Substitutions in a minibinder against an SseB N-terminal domain protein

How can a small helical protein grip a surface that mixes nonpolar side chains, exposed backbone and negative charge? Covering nonpolar groups is generally favorable, but a polar group that gives up its water needs a new partner. This is the problem posed by our target, an SseB protein N-terminal domain-containing protein from Micrococcaceae.

The target sequence is: MAQWQDEFAELATAWAAVRGFEAAPDGDGVRAQGADMQEFIYPWQRAGDSVPISALQSGAVLTLVTANPQEAADFAASQGMAEADTFVLLTVPTADLDGAPPLPENAGVAQAPLELYDLVEVAVFDTPVASGRIRVEDGVAMVGGLQLPADDVEGRFEPVVLAALADEAFVHGVDTLSTVVPPEQVARYVDAGWTVTAHLASYRSAK

The starting binder, 76 residues long, is: HSDAQEFAAMIKRGKIKDAREFERRILIMLRNLTKEQFEEMLKDFKERYKDDPELMELYDLAKEIMDEYYAELENQ

Predicted complex (target, then binder):
């Protein structure tokens, strides 16, 4: 199993990509570029780790990925960094996601490559109702952008989307899916068999 | 990998089994790419696969679907 530390540039690049951002190497992390903002995504494990705090002064976002979230939060507070959001990195073996139930006769699933990621789409009567994104970057398969209809209460479409995303990872030789979710979703993913592997916190300059 | 190479790989793996499924995938791309981005993918696809008659039939079909898609937008 690749650890998020060993493949950090790939992980951060793939996470930026499924959010629609292009990334480039930057020190020990990456710099992700959107239309009117930059995000620096860096590993942080302990005090003394070097991260580009000065980027906050130009209006960028700094996101730290860590196994030690309380220590990272204490560090950020000591530097006057304002916490904007937190997230959790989760993984699951692709083999655990195969075998999705069949769709009804009026539904289908399809996949197409886009510029930064592949899009999986489920349609009912040719109307899109669910989708998800995947970017494979070397040994990392990052999933994001999962959109499900509110009436998917029986979980009809989510397993189909996840199975298609897992199949895409598998054909690229990656046996693990990764995703980054807000903390309130973690229990649902863990109950579904995903494993917490890291924590993320995003910061902006307070002033 | 380019969008053209990824699309050709999907075809070769047998994931696209009939014309309706092919059109569905092209429409996903057209809804999510600019015209310029899609045309660049088609140009790259043609350059890479010009000696493959089956893939060139799909190139022609994708171009027809694109032309119809944008013609319908102009008529709105």
């Amino acid at each position: 199993m690749a650890q998020w530390q060993d493949e950090f540039a790939e992980l951060a690049t793939a996470w930026a990509a499924v959010r629609g951002f292009e990334a480039a190497p930057d020190g020990d992390g990456v710099r992700a570029q959107g239309a009117d903002m930059q995000e620096f995504i860096y590993p942080w494990q302990r005090a003394g780790d070097s991260v580009p705090i000065s980027a906050l002064q130009s209006g960028a976002v700094l996101t730290l990925v860590t196994a030690n979230p309380q220590e990272a939060a204490d560090f950020a507070a000591s530097q006057g960094m304002a916490e904007a959001d937190t997230f959790v990195l989760l993984t699951v073996p692709t083999a655990d996601l195969d075998g999705a139930p069949p769709l009804p006769e009026n539904a289908g699933v399809a996949q197409a490559p886009l510029e930064l990621y592949d899009l999986v789409e489920v349609a009912v009567f040719d109307t899109p109702v669910a989708s998800g994104r995947i970017r494979v970057e070397d040994g990392v398969a990052m999933v994001g952008g999962l959109q499900l209809p509110a009436d998917d209460v029986e979980g009809r479409f989510e397993p189909v989307v996840l199975a298609a995303l897992a199949d895409e990872a598998f054909v690229h030789g990656v046996d693990t899916l990764s995703t980054v979710v807000p903390p309130e979703q973690v229990a649902r993913y863990v109950d579904a068999g995903w494993t917490v592997t890291a924590h993320l916190a995003s910061y902006r300059s307070a002033k | 990998h380019s969008d053209a190479q990824e699309f050709a790989a999907m075809i070769k793996r047998g994931k696209i089994k009939d014309a309706r499924e092919f059109e569905r995938r092209i429409l996903i791309m057209l809804r999510n790419l600019t015209k310029e981005q899609f045309e660049e993918m088609l140009k790259d696809f043609k350059e890479r696969y010009k000696d493959d008659p089956e893939l060139m039939e799909l190139y022609d079909l994708a171009k027809e679907i694109m032309d119809e898609y944008y013609a319908e937008l102009e008529n709105q």

All structures and changes in binding discussed here are computed from models of the complex, and none is measured.

The site includes a target strand running from G108 to P113, the following loop with L114 and E115, and acidic residues such as D118, E121, D126, D167 and E168. The binder meets it mainly with its first two helices. Each round makes one substitution in the best design so far, called the reference, and is compared with it. Substitutions are always in the binder.

We begin with M29, in helix 2, which rests against the target's A112 and P113. What happens with M29Q, a polar side chain of similar length?

Result: Predicted binding is about the same, and the reference keeps methionine. Q29 still touches A112 and forms a hydrogen bond to the P113 backbone, while the binder's M10 loses contact with the target's Q111 and A112. The new bond may roughly offset the lost packing.

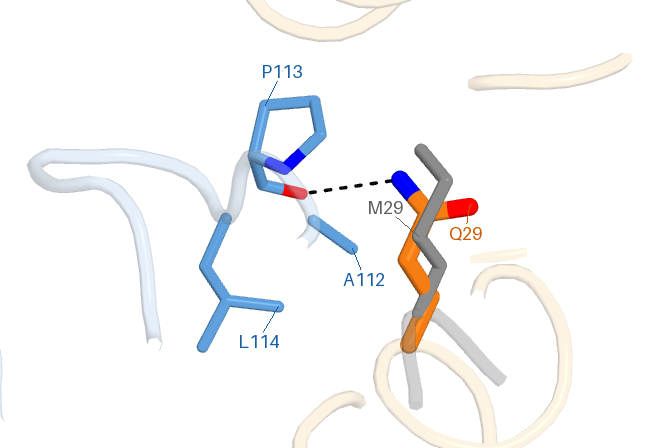
M29Q near the target's A112, P113 and L114, with the old side chain in gray, the new one in orange and target residues in blue. Each close-up shows one of several predicted models, with close polar atoms joined by dashes; the text goes by what most predictions agree on, which may be fewer bonds.

Further along helix 2, N32 lies against the target's L114. Given the acidic residues around the site, how does N32R fare?

Result: It is predicted to destabilize the complex greatly and is set aside. The variant cannot be placed on the target with confidence, so there are no new contacts to interpret. Arginine may be too long for this spot, but that is a guess.

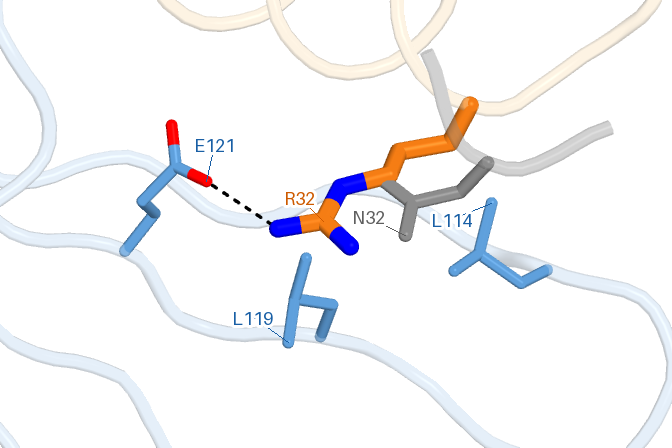
N32R with the target's L114, L119 and E121.

R25, also in helix 2, makes a hydrogen bond to the backbone of the target's Q111. What should we expect from R25V, whose short nonpolar side chain cannot make that bond?

Result: The substitution is expected to help, and it enters the reference. V25 sits against the target's A112, which the binder's M10 no longer touches, and the binder's K15 gains a hydrogen bond to Q111. A compact side chain probably suits this stretch of strand because it costs less to dehydrate and hold still than arginine does.

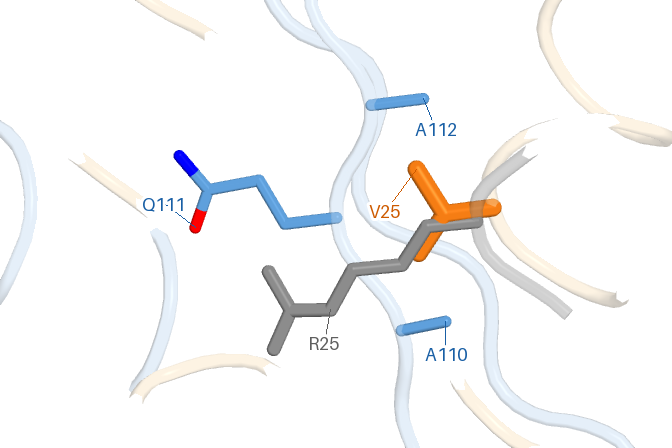
R25V beside the target's A110, Q111 and A112.

Back at position 32, asparagine is a polar residue touching the target's nonpolar L114. Is N32V a better or a worse match?

Result: Valine is expected to hurt badly, so N32 stays. V32 still touches L114. Elsewhere, the binder's D3 settles against the target's L114 and E115, and its K15 pairs with the target's E168, while its R20 loses a salt bridge to D126. These shifts do not readily explain so large a loss.

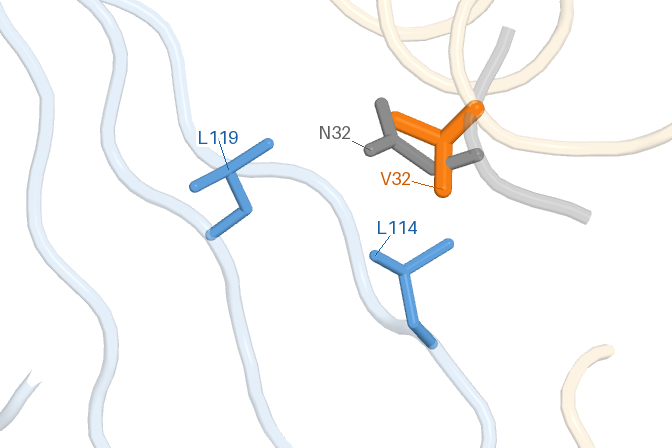
N32V with the target's L114 and L119.

In the reference, R20 of helix 2 has that salt bridge to the target's D126. What does R20Y do, trading the charge for an aromatic ring and a hydroxyl?

Result: The predicted stability of the complex hardly moves, and R20 remains. Y20 lies against D126 and hydrogen-bonds to it, so one interaction may simply stand in for another.

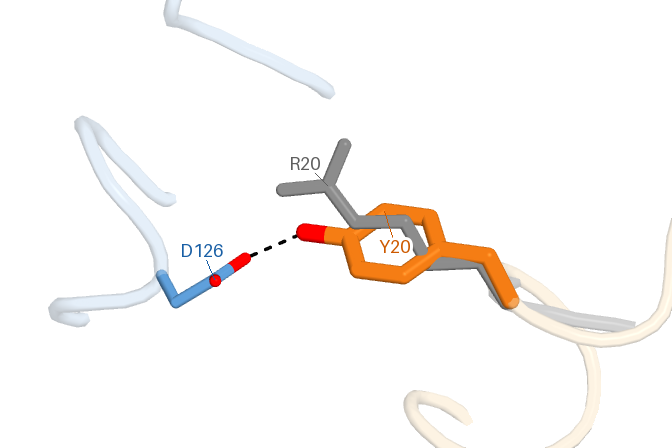
R20Y next to the target's D126.

Now consider helix 1, where D3 only grazes the target's P113, L114 and E115. Does D3I matter at so light a contact?

Result: D3I is predicted to stabilize the complex greatly, and it joins R25V in the reference. I3 packs against all three residues, and the binder's R24 gains a contact with the target's G108. The likely reason is twofold: isoleucine covers nonpolar surface on the proline and leucine, and a negative charge disappears from beside E115.

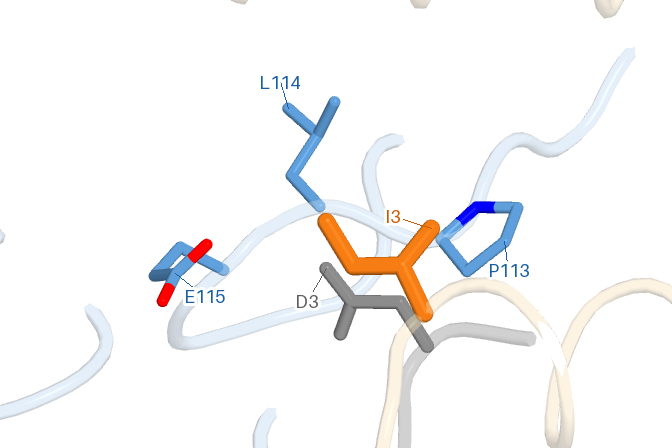
D3I with the target's P113, L114 and E115.

In this reference, M29 of helix 2 touches the target's P113. How does the position take M29R, which is longer and positively charged?

Result: A large destabilization is predicted, and methionine is retained. R29 forms a hydrogen bond to the P113 backbone in place of the packing. Glutamine made such a bond in an earlier reference with no net cost, so the trouble probably lies in arginine's size or charge in a nonpolar spot.

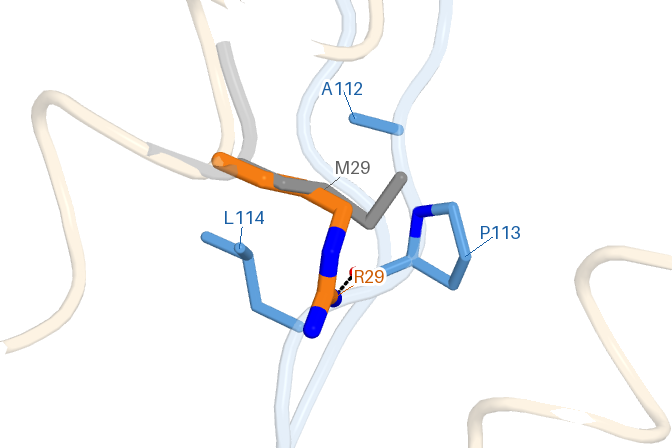
M29R near the target's A112, P113 and L114.

M10, in helix 1, lies across the target's Q111 and P113. What if M10F replaces its flexible chain with a rigid ring?

Result: This is expected to hurt a great deal, and it is not kept. F10 touches A112 as well as Q111 and P113, and the binder's R13 and K15 gain salt bridges to the target's D118 and E168, respectively. However, the binder's I3 loses its hold on P113 and L114, and R24 leaves G108. The ring may shift helix 1, adding contacts at the expense of more valuable ones.

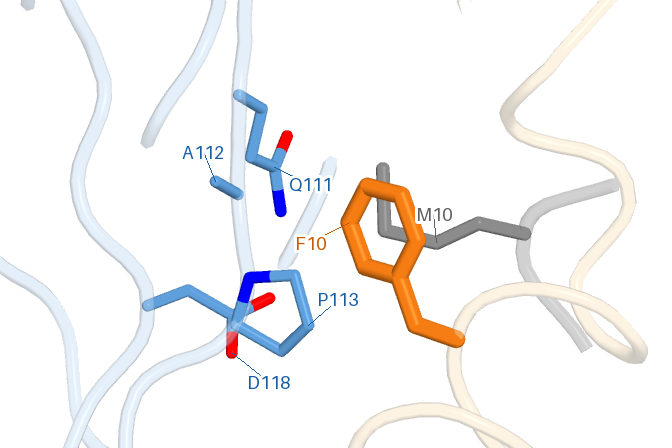
M10F with the target's Q111, A112, P113 and D118.

By now R20, in helix 2, has no consistent partner on the target. What follows from R20K, which keeps the charge on a shorter side chain?

Result: It is expected neither to help nor to hurt, and the reference stands. K20 only brushes the target's D126. Together with the tyrosine result, this suggests that position 20 contributes little.

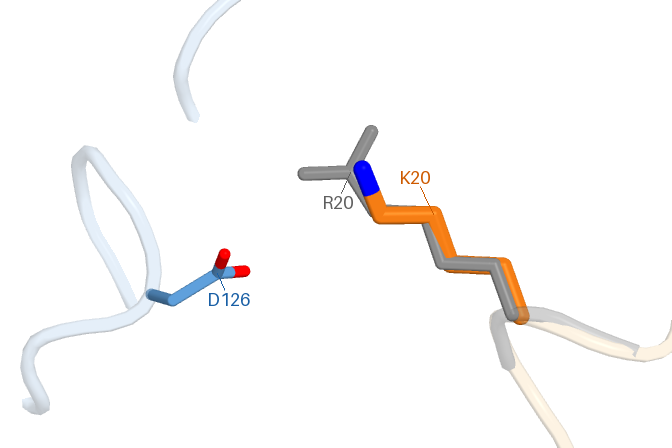
R20K next to the target's D126.

I3, in helix 1, covers the target's P113, L114 and E115. What is the effect of removing one carbon with I3V?

Result: Predicted binding is essentially level, so isoleucine stays. V3 reaches the same three residues, although the binder's R24 loses its contact with the target's G108. Either branched nonpolar side chain seems able to cover this patch.

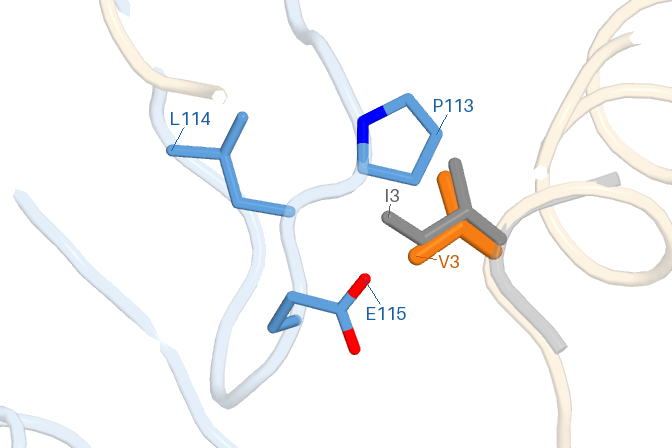
I3V with the target's P113, L114 and E115.

One turn along helix 1, E6 leans on the target's P113. What happens when E6R reverses its charge?

Result: Arginine is predicted to stabilize the complex and is carried forward with D3I and R25V. R6 keeps the P113 contact and adds a hydrogen bond to the backbone of the target's L114 and a salt bridge to its D118, while the binder's K15 loses its hydrogen bond to Q111. Arginine probably suits this spot because its stem can rest on the proline while its tip reaches polar partners.

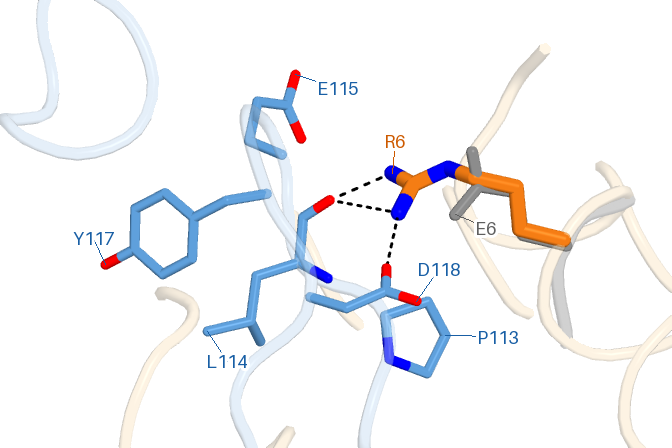
E6R among the target's P113, L114, E115, Y117 and D118.

Its neighbor in helix 1, F7, also rests on the target's P113. How does the smaller side chain of F7L compare?

Result: The complex is predicted to be about as stable as before, and F7 is kept. L7 makes only slight contact with P113, and the binder's V25 loses a contact with the target's Q111. The aromatic ring therefore appears to be dispensable.

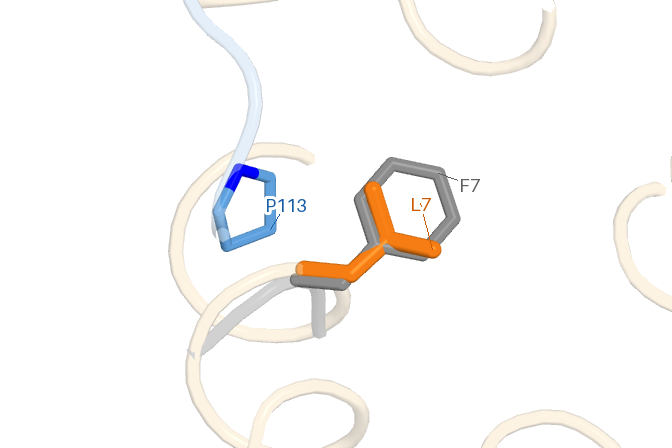
F7L beside the target's P113.

V25, in helix 2, touches both Q111 and A112 of the target in the reference. What comes of V25T, with nearly the same shape but a hydroxyl in place of a methyl?

Result: No appreciable change in binding is expected, and valine remains. T25 stays against A112 and hydrogen-bonds to the Q111 backbone. Since arginine also bonded to that backbone and ranked below valine, compact shape seems to matter more here than the bond.

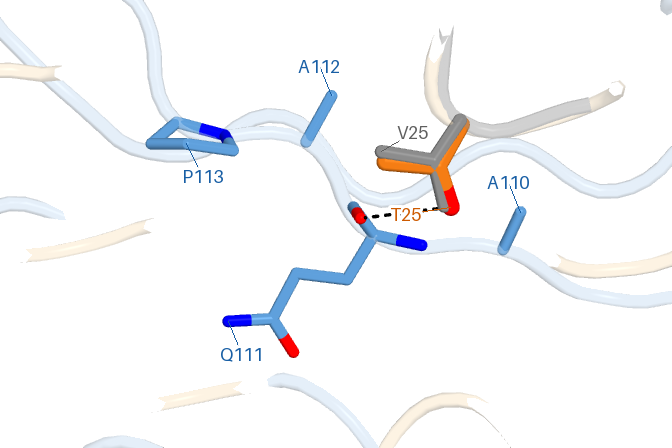
V25T with the target's A110, Q111, A112 and P113.

R6, in helix 1, engages the target's P113, L114 backbone and D118. Valine and isoleucine fare alike at position 3, but what does a nonpolar side chain do here, in R6V?

Result: The substitution is expected to hurt, so arginine holds its place. V6 keeps only the P113 contact, and the return of the hydrogen bond from the binder's K15 to Q111 does not make up the difference. This suggests that E6R did more than remove a negative charge, and that arginine's own polar contacts count.

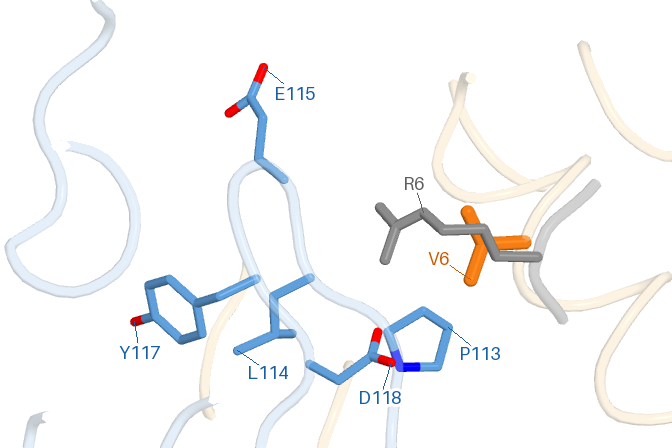
R6V among the target's P113, L114, E115, Y117 and D118.

E72, in helix 4, makes no lasting contact with the target. Does removing its negative charge with E72A affect binding to an acidic site?

Result: The prediction is about the same, and the reference is unchanged. A72 has no steady contact either, and the position is presumably too remote for its charge to matter.

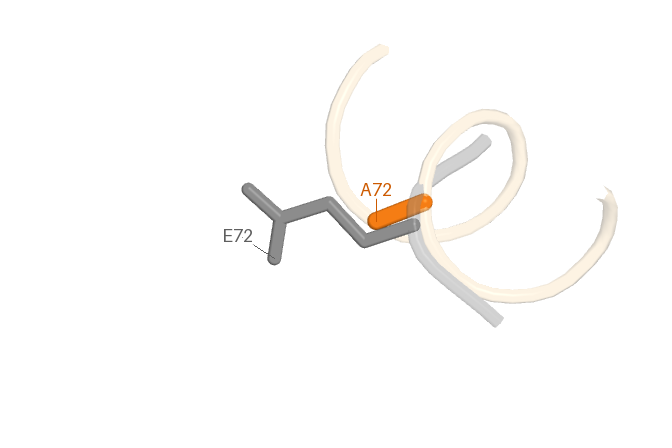
E72A, with no target residue close enough to be drawn.

The best design of the series carries D3I, E6R and R25V. It is predicted to bind far better than the start, and its interface is modelled with confidence.

Its sequence is: HSIAQRFAAMIKRGKIKDAREFERVILIMLRNLTKEQFEEMLKDFKERYKDDPELMELYDLAKEIMDEYYAELENQ

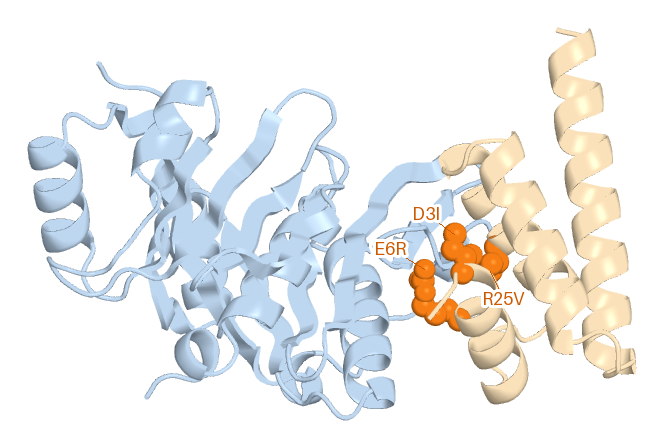
The whole final complex, with the target in pale blue, the binder in pale orange and the side chains that differ from the start as orange spheres.

What, then, does this target want from a binder? The predictions favor well-fitted, mostly nonpolar cover over the target's A110 to L114, centered on P113. That means a branched nonpolar residue at binder position 3, isoleucine or valine, and a compact one at 25, valine or threonine. Methionine is preferred to phenylalanine at 10, methionine or glutamine serves at 29, and phenylalanine or leucine serves at 7. At 32, asparagine is strongly favored over both alternatives tried, for reasons the contacts leave unclear. The binder's I28 and L33 complete the packing but were not varied.

Around this center, the predictions favor arginine at 6, where it reaches the target's D118 and L114 backbone. The binder's R13, K15 and R31 pair with the target's E168, D167 and E121, respectively, though no round isolates their worth. Positions 20 and 72 are indifferent to the substitutions tried.

The predictions argue against aspartate at 3, glutamate or valine at 6, phenylalanine at 10, valine at 32, and arginine at 25, 29 or 32. Although the site is rich in acidic residues, added positive charge is favored only where the side chain fits and finds an acidic partner.